# Substitutions in a minibinder against a cellobiose PTS IIA component

The target was the PTS system cellobiose-specific IIA component from Bacillota.

Target sequence: MKDLELISFQIISAVGSARSLYIEAIQEAKNKNFKRAKSLVEEGSSQFIEGHRAHTKLIQEEANINDISINLLLVHAEDQLMSVDTFKIIAEEFIEIYEKLDYKEIL

Starting binder sequence: SKAEELAEELADLVLQYASLGEQADDLLASKAAAGEPYTQADVERLAYLHKKLRKLDKQAMKLLPKVVKQAQEDKEEAEEEGANN

Computed backbone of the complex, before any changes:
């Protein structure tokens, strides 16, 4: 089942890349670099699309899995895939929050 | 500001999540890279990390609407002060 192992690590890698970009977006928003922060969220979302594609392949093959090691990877990959939307939402709201705070200071 | 303090609290939760997520990723990836089988200890370690990750996720999602509400209140206070000047 090396194909399922590879697909699982592709999901984990894509989520990790997206997560890192969303965290960087939060830091840029704190520094008032809002254009760059929004660009980083967009890039993170693009990386995540590849994770969804890999996850679709995984679902199609899951019906025949009896290997404990593959099940452990699958559980972790799916857990992380589901949580990445939380990171996107938080990054987007963080940008909006700091934009509001910056506008307040200008006035 | 009050909103900035809450936003920093939220950012800390996100960073803690990322750190524990990386630990979980590394646990699984390092065993695979070494060609080693996953053990019962690995299962237990991952379960522990997932429990902490779920707690952090819940904390962040609970805090987020409070930060949004506080930012709106701070903005309204600033508008009222500007109107009185």

All structures and binding effects here were predicted by a model, so they are plausible estimates and not measurements.

## 1. H50->Y

With H50->Y in binder helix 2, the mutant was expected to be a much weaker binder than the starting design, which remained the incumbent. H50 had rested against target V75, H76 and D79 and hydrogen-bonded to H76. The mutant could not be placed reliably on the target, so its contacts were unknown. Tyrosine was perhaps too long for this polar site.

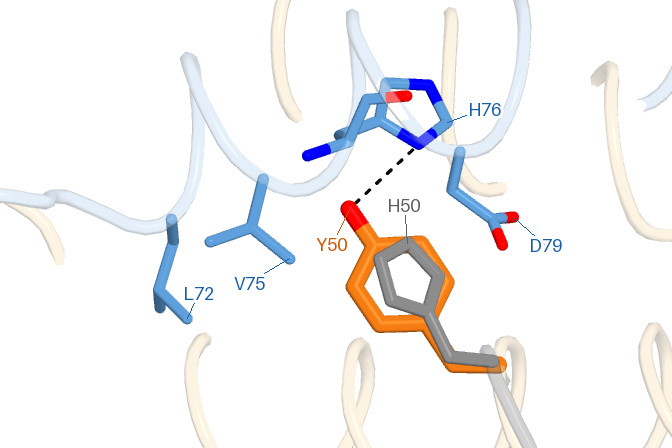
H50->Y, with the old side chain in gray, the new one in orange, and target L72, V75, H76 and D79 in blue. These views use one predicted model apiece and draw its polar contacts as dashes; the text follows the consensus of the predictions, so the two can differ.

## 2. A11->F

The substitution A11->F in helix 1 was strongly favored by the calculation and gave a new incumbent. Alanine had reached only target F94, whereas phenylalanine also met I23, I26 and Q27. Nearby, binder L15 gained target I23, while binder A7 lost its packing against target F94 and Y98. The ring probably covered a largely nonpolar patch that a methyl group had left open.

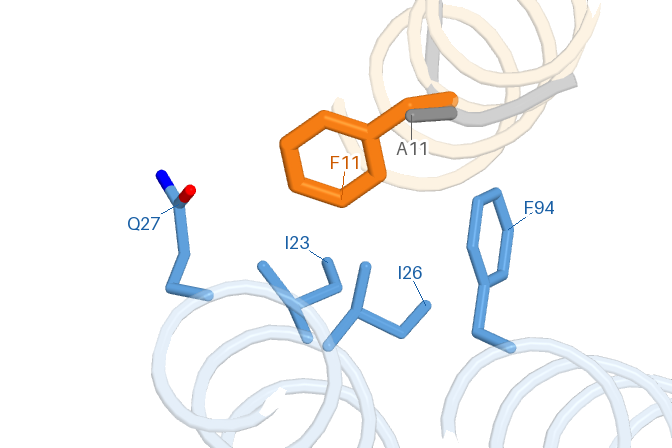
A11->F beside target I23, I26, Q27 and F94.

## 3. L64->N

L64->N in helix 2 was predicted to be very damaging and was dropped. Leucine had lain against target E93, but asparagine only grazed E93 and I89. A shorter, polar amide was presumably a poor replacement for leucine's nonpolar surface, and a new hydrogen bond from binder Y17 to target Q80 did not compensate.

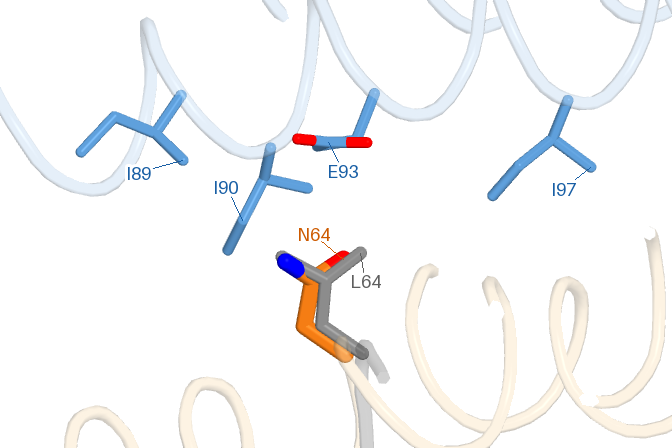
L64->N with target I89, I90, E93 and I97.

## 4. D12->E

The modelled interaction was essentially unchanged by D12->E in helix 1, so the incumbent stood. Neither acid made lasting contact with the target, which likely left the extra methylene with little to affect.

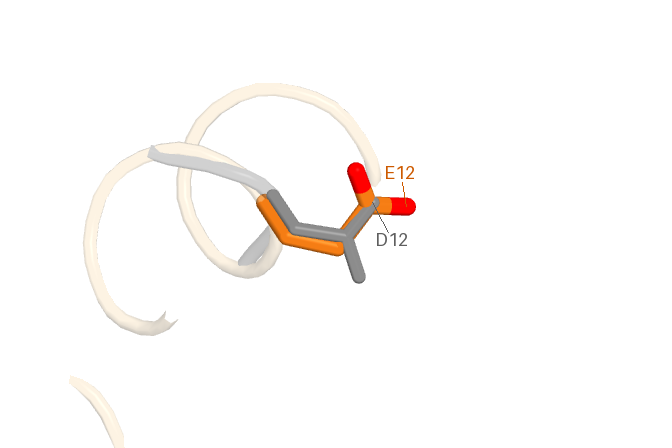
D12->E, with no target residue near enough to be drawn.

## 5. D25->L

The helix 1 mutant D25->L was far inferior by the score and was discarded. Aspartate had touched target I12, formed a salt bridge with R19 and hydrogen-bonded to H76. Leucine kept target I12 and added V15 and Q80, but could make neither polar link. Binder L28 and Y38 also lost target L72 and L73, respectively. The carboxylate's partners appeared to matter more than the added nonpolar contact.

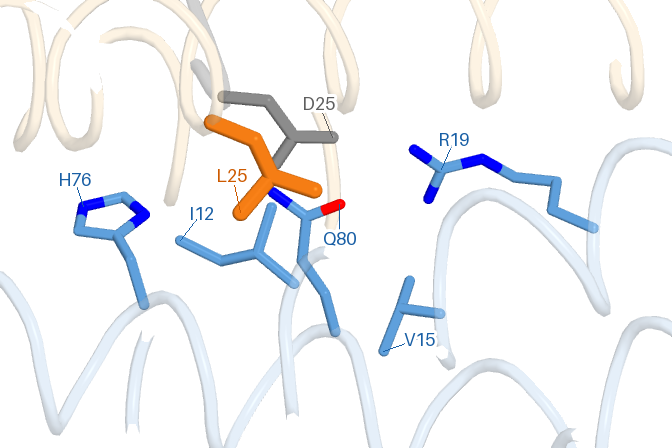
D25->L among target I12, V15, R19, H76 and Q80.

## 6. Y17->D

Y17->D in helix 1 was predicted to be tolerated, without benefit, and was not kept. Like tyrosine, aspartate hydrogen-bonded to target S83 and touched F87, although it no longer packed against S83. Binder A18 gained target F87 as binder V14 lost target I23. The aromatic ring therefore seemed dispensable.

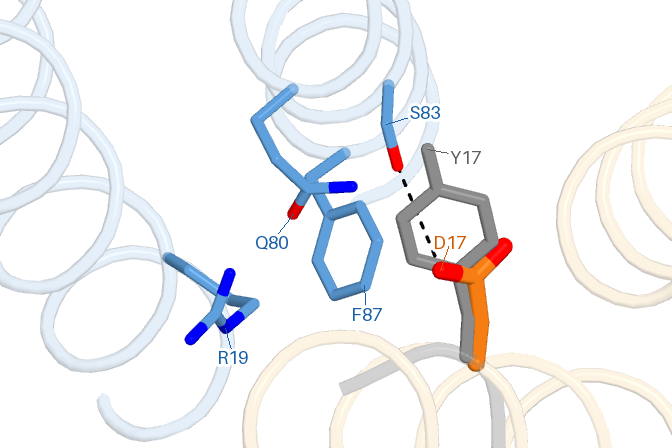
Y17->D near target R19, Q80, S83 and F87.

## 7. A7->K

The calculation was indifferent to A7->K in helix 1, and alanine stayed. It had only brushed target F94 and Y98, whereas lysine lay against both and formed a salt bridge with D102. However, binder A3, F11 and V67 lost target L101, F94 and I97, respectively, so gains and losses may have cancelled.

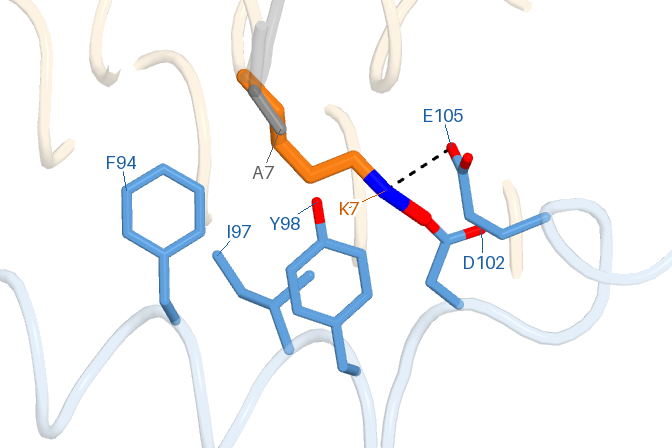
A7->K with target F94, I97, Y98, D102 and E105.

## 8. F11->V

With F11->V in helix 1, the modelled interaction got much weaker, and phenylalanine was retained. Valine held on to target F94 but gave up I23, I26 and Q27, and binder L15 lost target I23 too. This resembled the original alanine, suggesting that a nonpolar side chain here also needed reach.

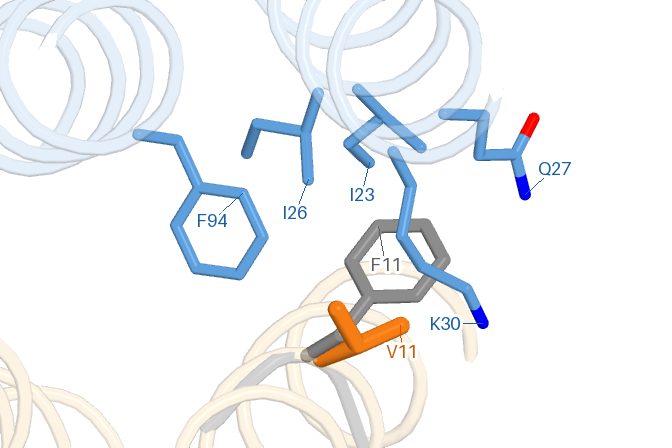
F11->V facing target I23, I26, Q27, K30 and F94.

## 9. V43->F

The mutant carrying V43->F in helix 2 was expected to bind about as well as the incumbent and was set aside. Both side chains leaned on target L72 alone, so the larger ring found no additional partner.

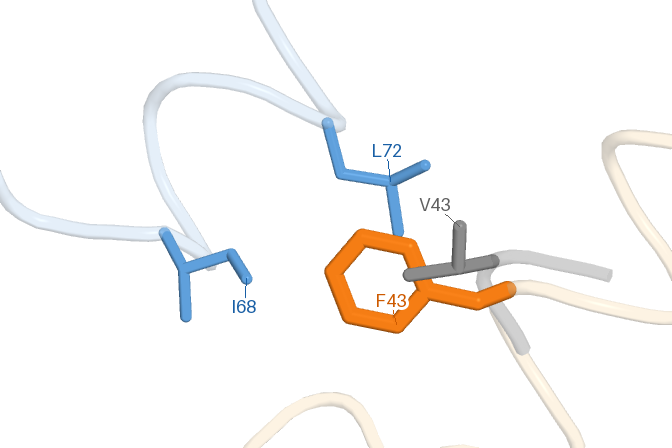
V43->F next to target I68 and L72.

## 10. L53->S

L53->S in helix 2 was predicted to be advantageous and joined F11 in the incumbent. Leucine had only skimmed target D79 and Q80, and serine made no persistent contact, so direct contacts did not explain the gain. Elsewhere, binder Y17 and D57 picked up target T86 and binder A18 met target F87, while binder F11, V14 and Y38 lost target F94, I23 and L73, respectively. Removing bulk may have let the helices settle differently.

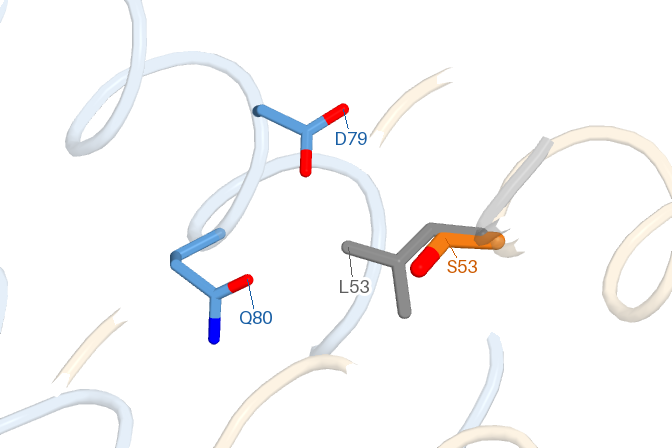
L53->S opposite target D79 and Q80.

## 11. E79->Y

E79->Y, late in helix 2, was level with the incumbent by the score and was not adopted. Glutamate had no stable partner on the target, and tyrosine made only glancing contact with target L107, probably too little to matter.

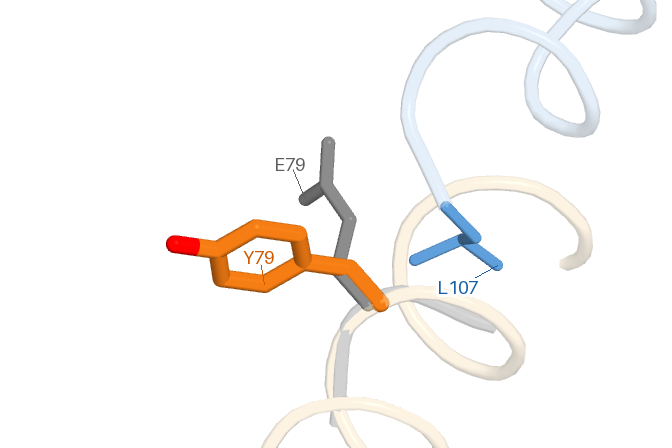
E79->Y near target L107.

## 12. F11->V

F11->V, now in the presence of binder S53, was disfavored by the calculation, and F11 stayed. Valine traded target I23, I26 and Q27 for F94. Binder A7 regained target F94 and Y98, but this apparently could not replace the surface the ring had covered.

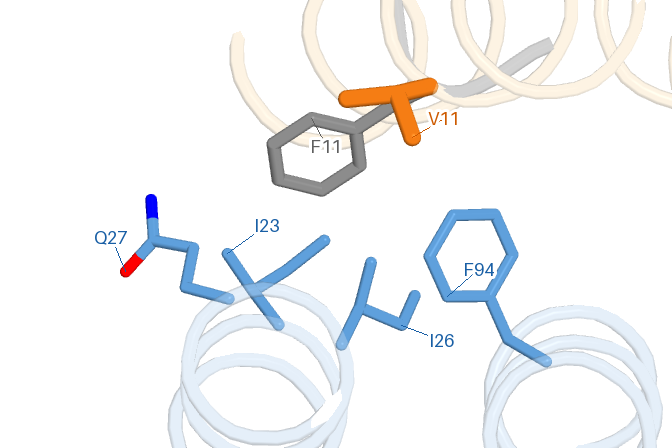
F11->V with target I23, I26, Q27 and F94.

## 13. Y17->S

The helix 1 mutant Y17->S was expected to be a much stronger binder and became the incumbent, retaining F11 and S53. Tyrosine had touched target S83, T86 and F87, while serine kept only F87. Binder A7 gained target F94 and Y98, and binder L28 gained target F9, although binder H50 lost target V75 and binder D57 lost target T86.

A small, neutral residue may have let helix 1 seat better along its length. Aspartate had brought no such gain, possibly because of its charge near target F87, but it had been tried before S53 was present.

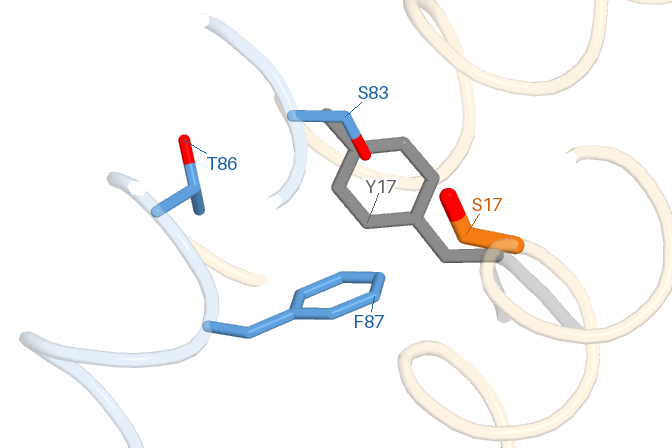
Y17->S beside target S83, T86 and F87.

## 14. E8->R

The charge reversal E8->R in helix 1 was predicted to be tolerated but no better, so glutamate remained. A salt bridge with target K30 gave way to two neighboring positive charges, and binder A7 lost target F94 and Y98. These contacts did not account for the neutral result, though water may have screened the charges.

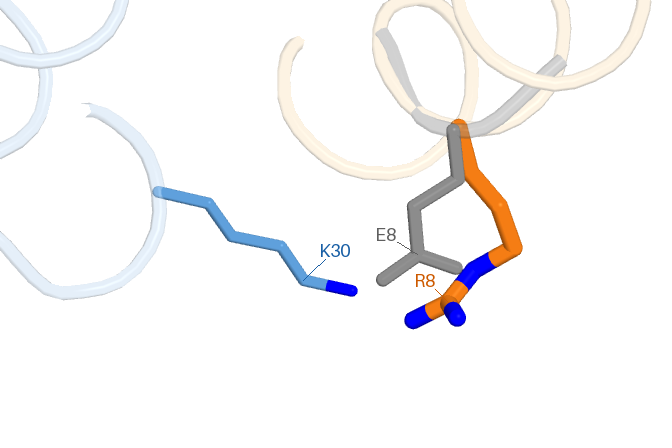
E8->R next to target K30.

## 15. L15->F

L15->F in helix 1 left the modelled interaction about as strong as before and was not carried forward. Either residue rested on target I23 alone. Binder H50 recovered target V75 while binder A7 lost target F94 and Y98, apparently an even exchange.

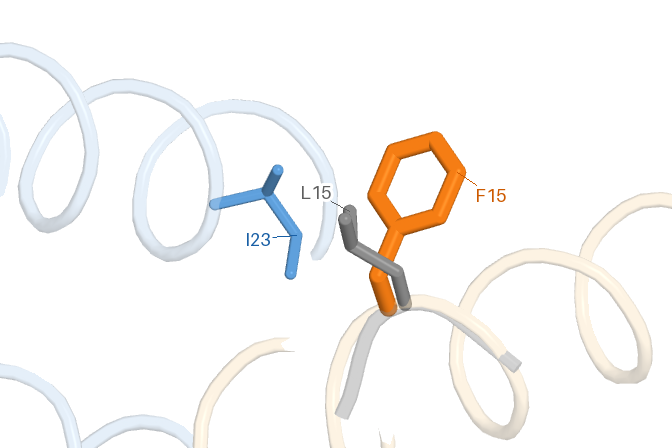
L15->F beside target I23.

## 16. V67->M

V67->M in helix 2 was neither favored nor disfavored by the calculation, and the incumbent held. Methionine kept valine's contact with target I97 and extended to F94. That gain may have been offset as binder A18 and A78 lost target I23 and Y103, respectively.

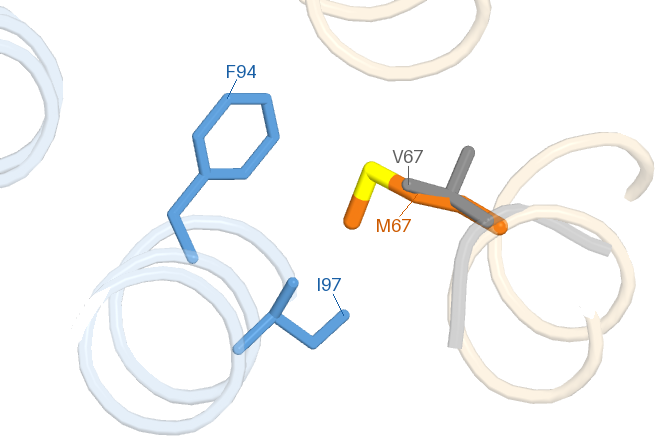
V67->M with target F94 and I97.

## The final design and what the target wanted

The best design combined A11->F, L53->S and Y17->S. It was far superior to the start by the score, and its interface was predicted with confidence.

Final binder sequence: SKAEELAEELFDLVLQSASLGEQADDLLASKAAAGEPYTQADVERLAYLHKKSRKLDKQAMKLLPKVVKQAQEDKEEAEEEGANN

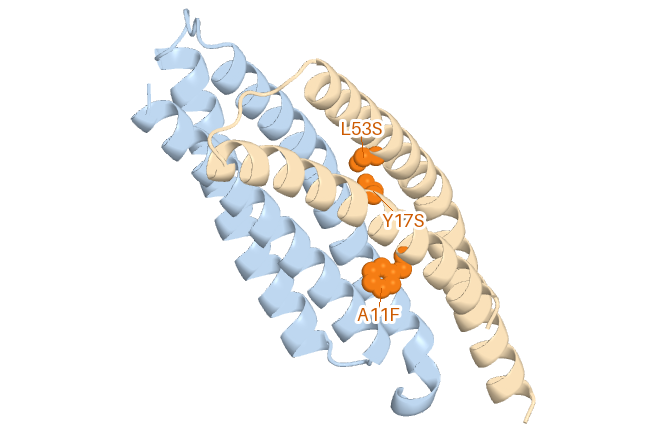
The final complex, with the target in pale blue, the binder in pale orange and the substituted side chains F11, S17 and S53 as orange spheres.

The predictions favored a large aromatic residue at binder position 11, spanning target I23, I26 and Q27, and a nonpolar leucine at 64 against target E93. At the polar patch, they favored binder D25 paired with target R19 and H76, and binder H50 hydrogen-bonded to target H76. Small, neutral serine was preferred at binder position 53 and, with that in place, at 17, even though it touched less of the target.

The substitutions to avoid, by these predictions, were a small side chain at binder position 11, leucine in place of the acid at 25, bulky tyrosine at 50 and a polar amide at 64. Larger side chains at 7, 12, 15, 43, 67 and 79, or a reversed charge at 8, offered no computed advantage.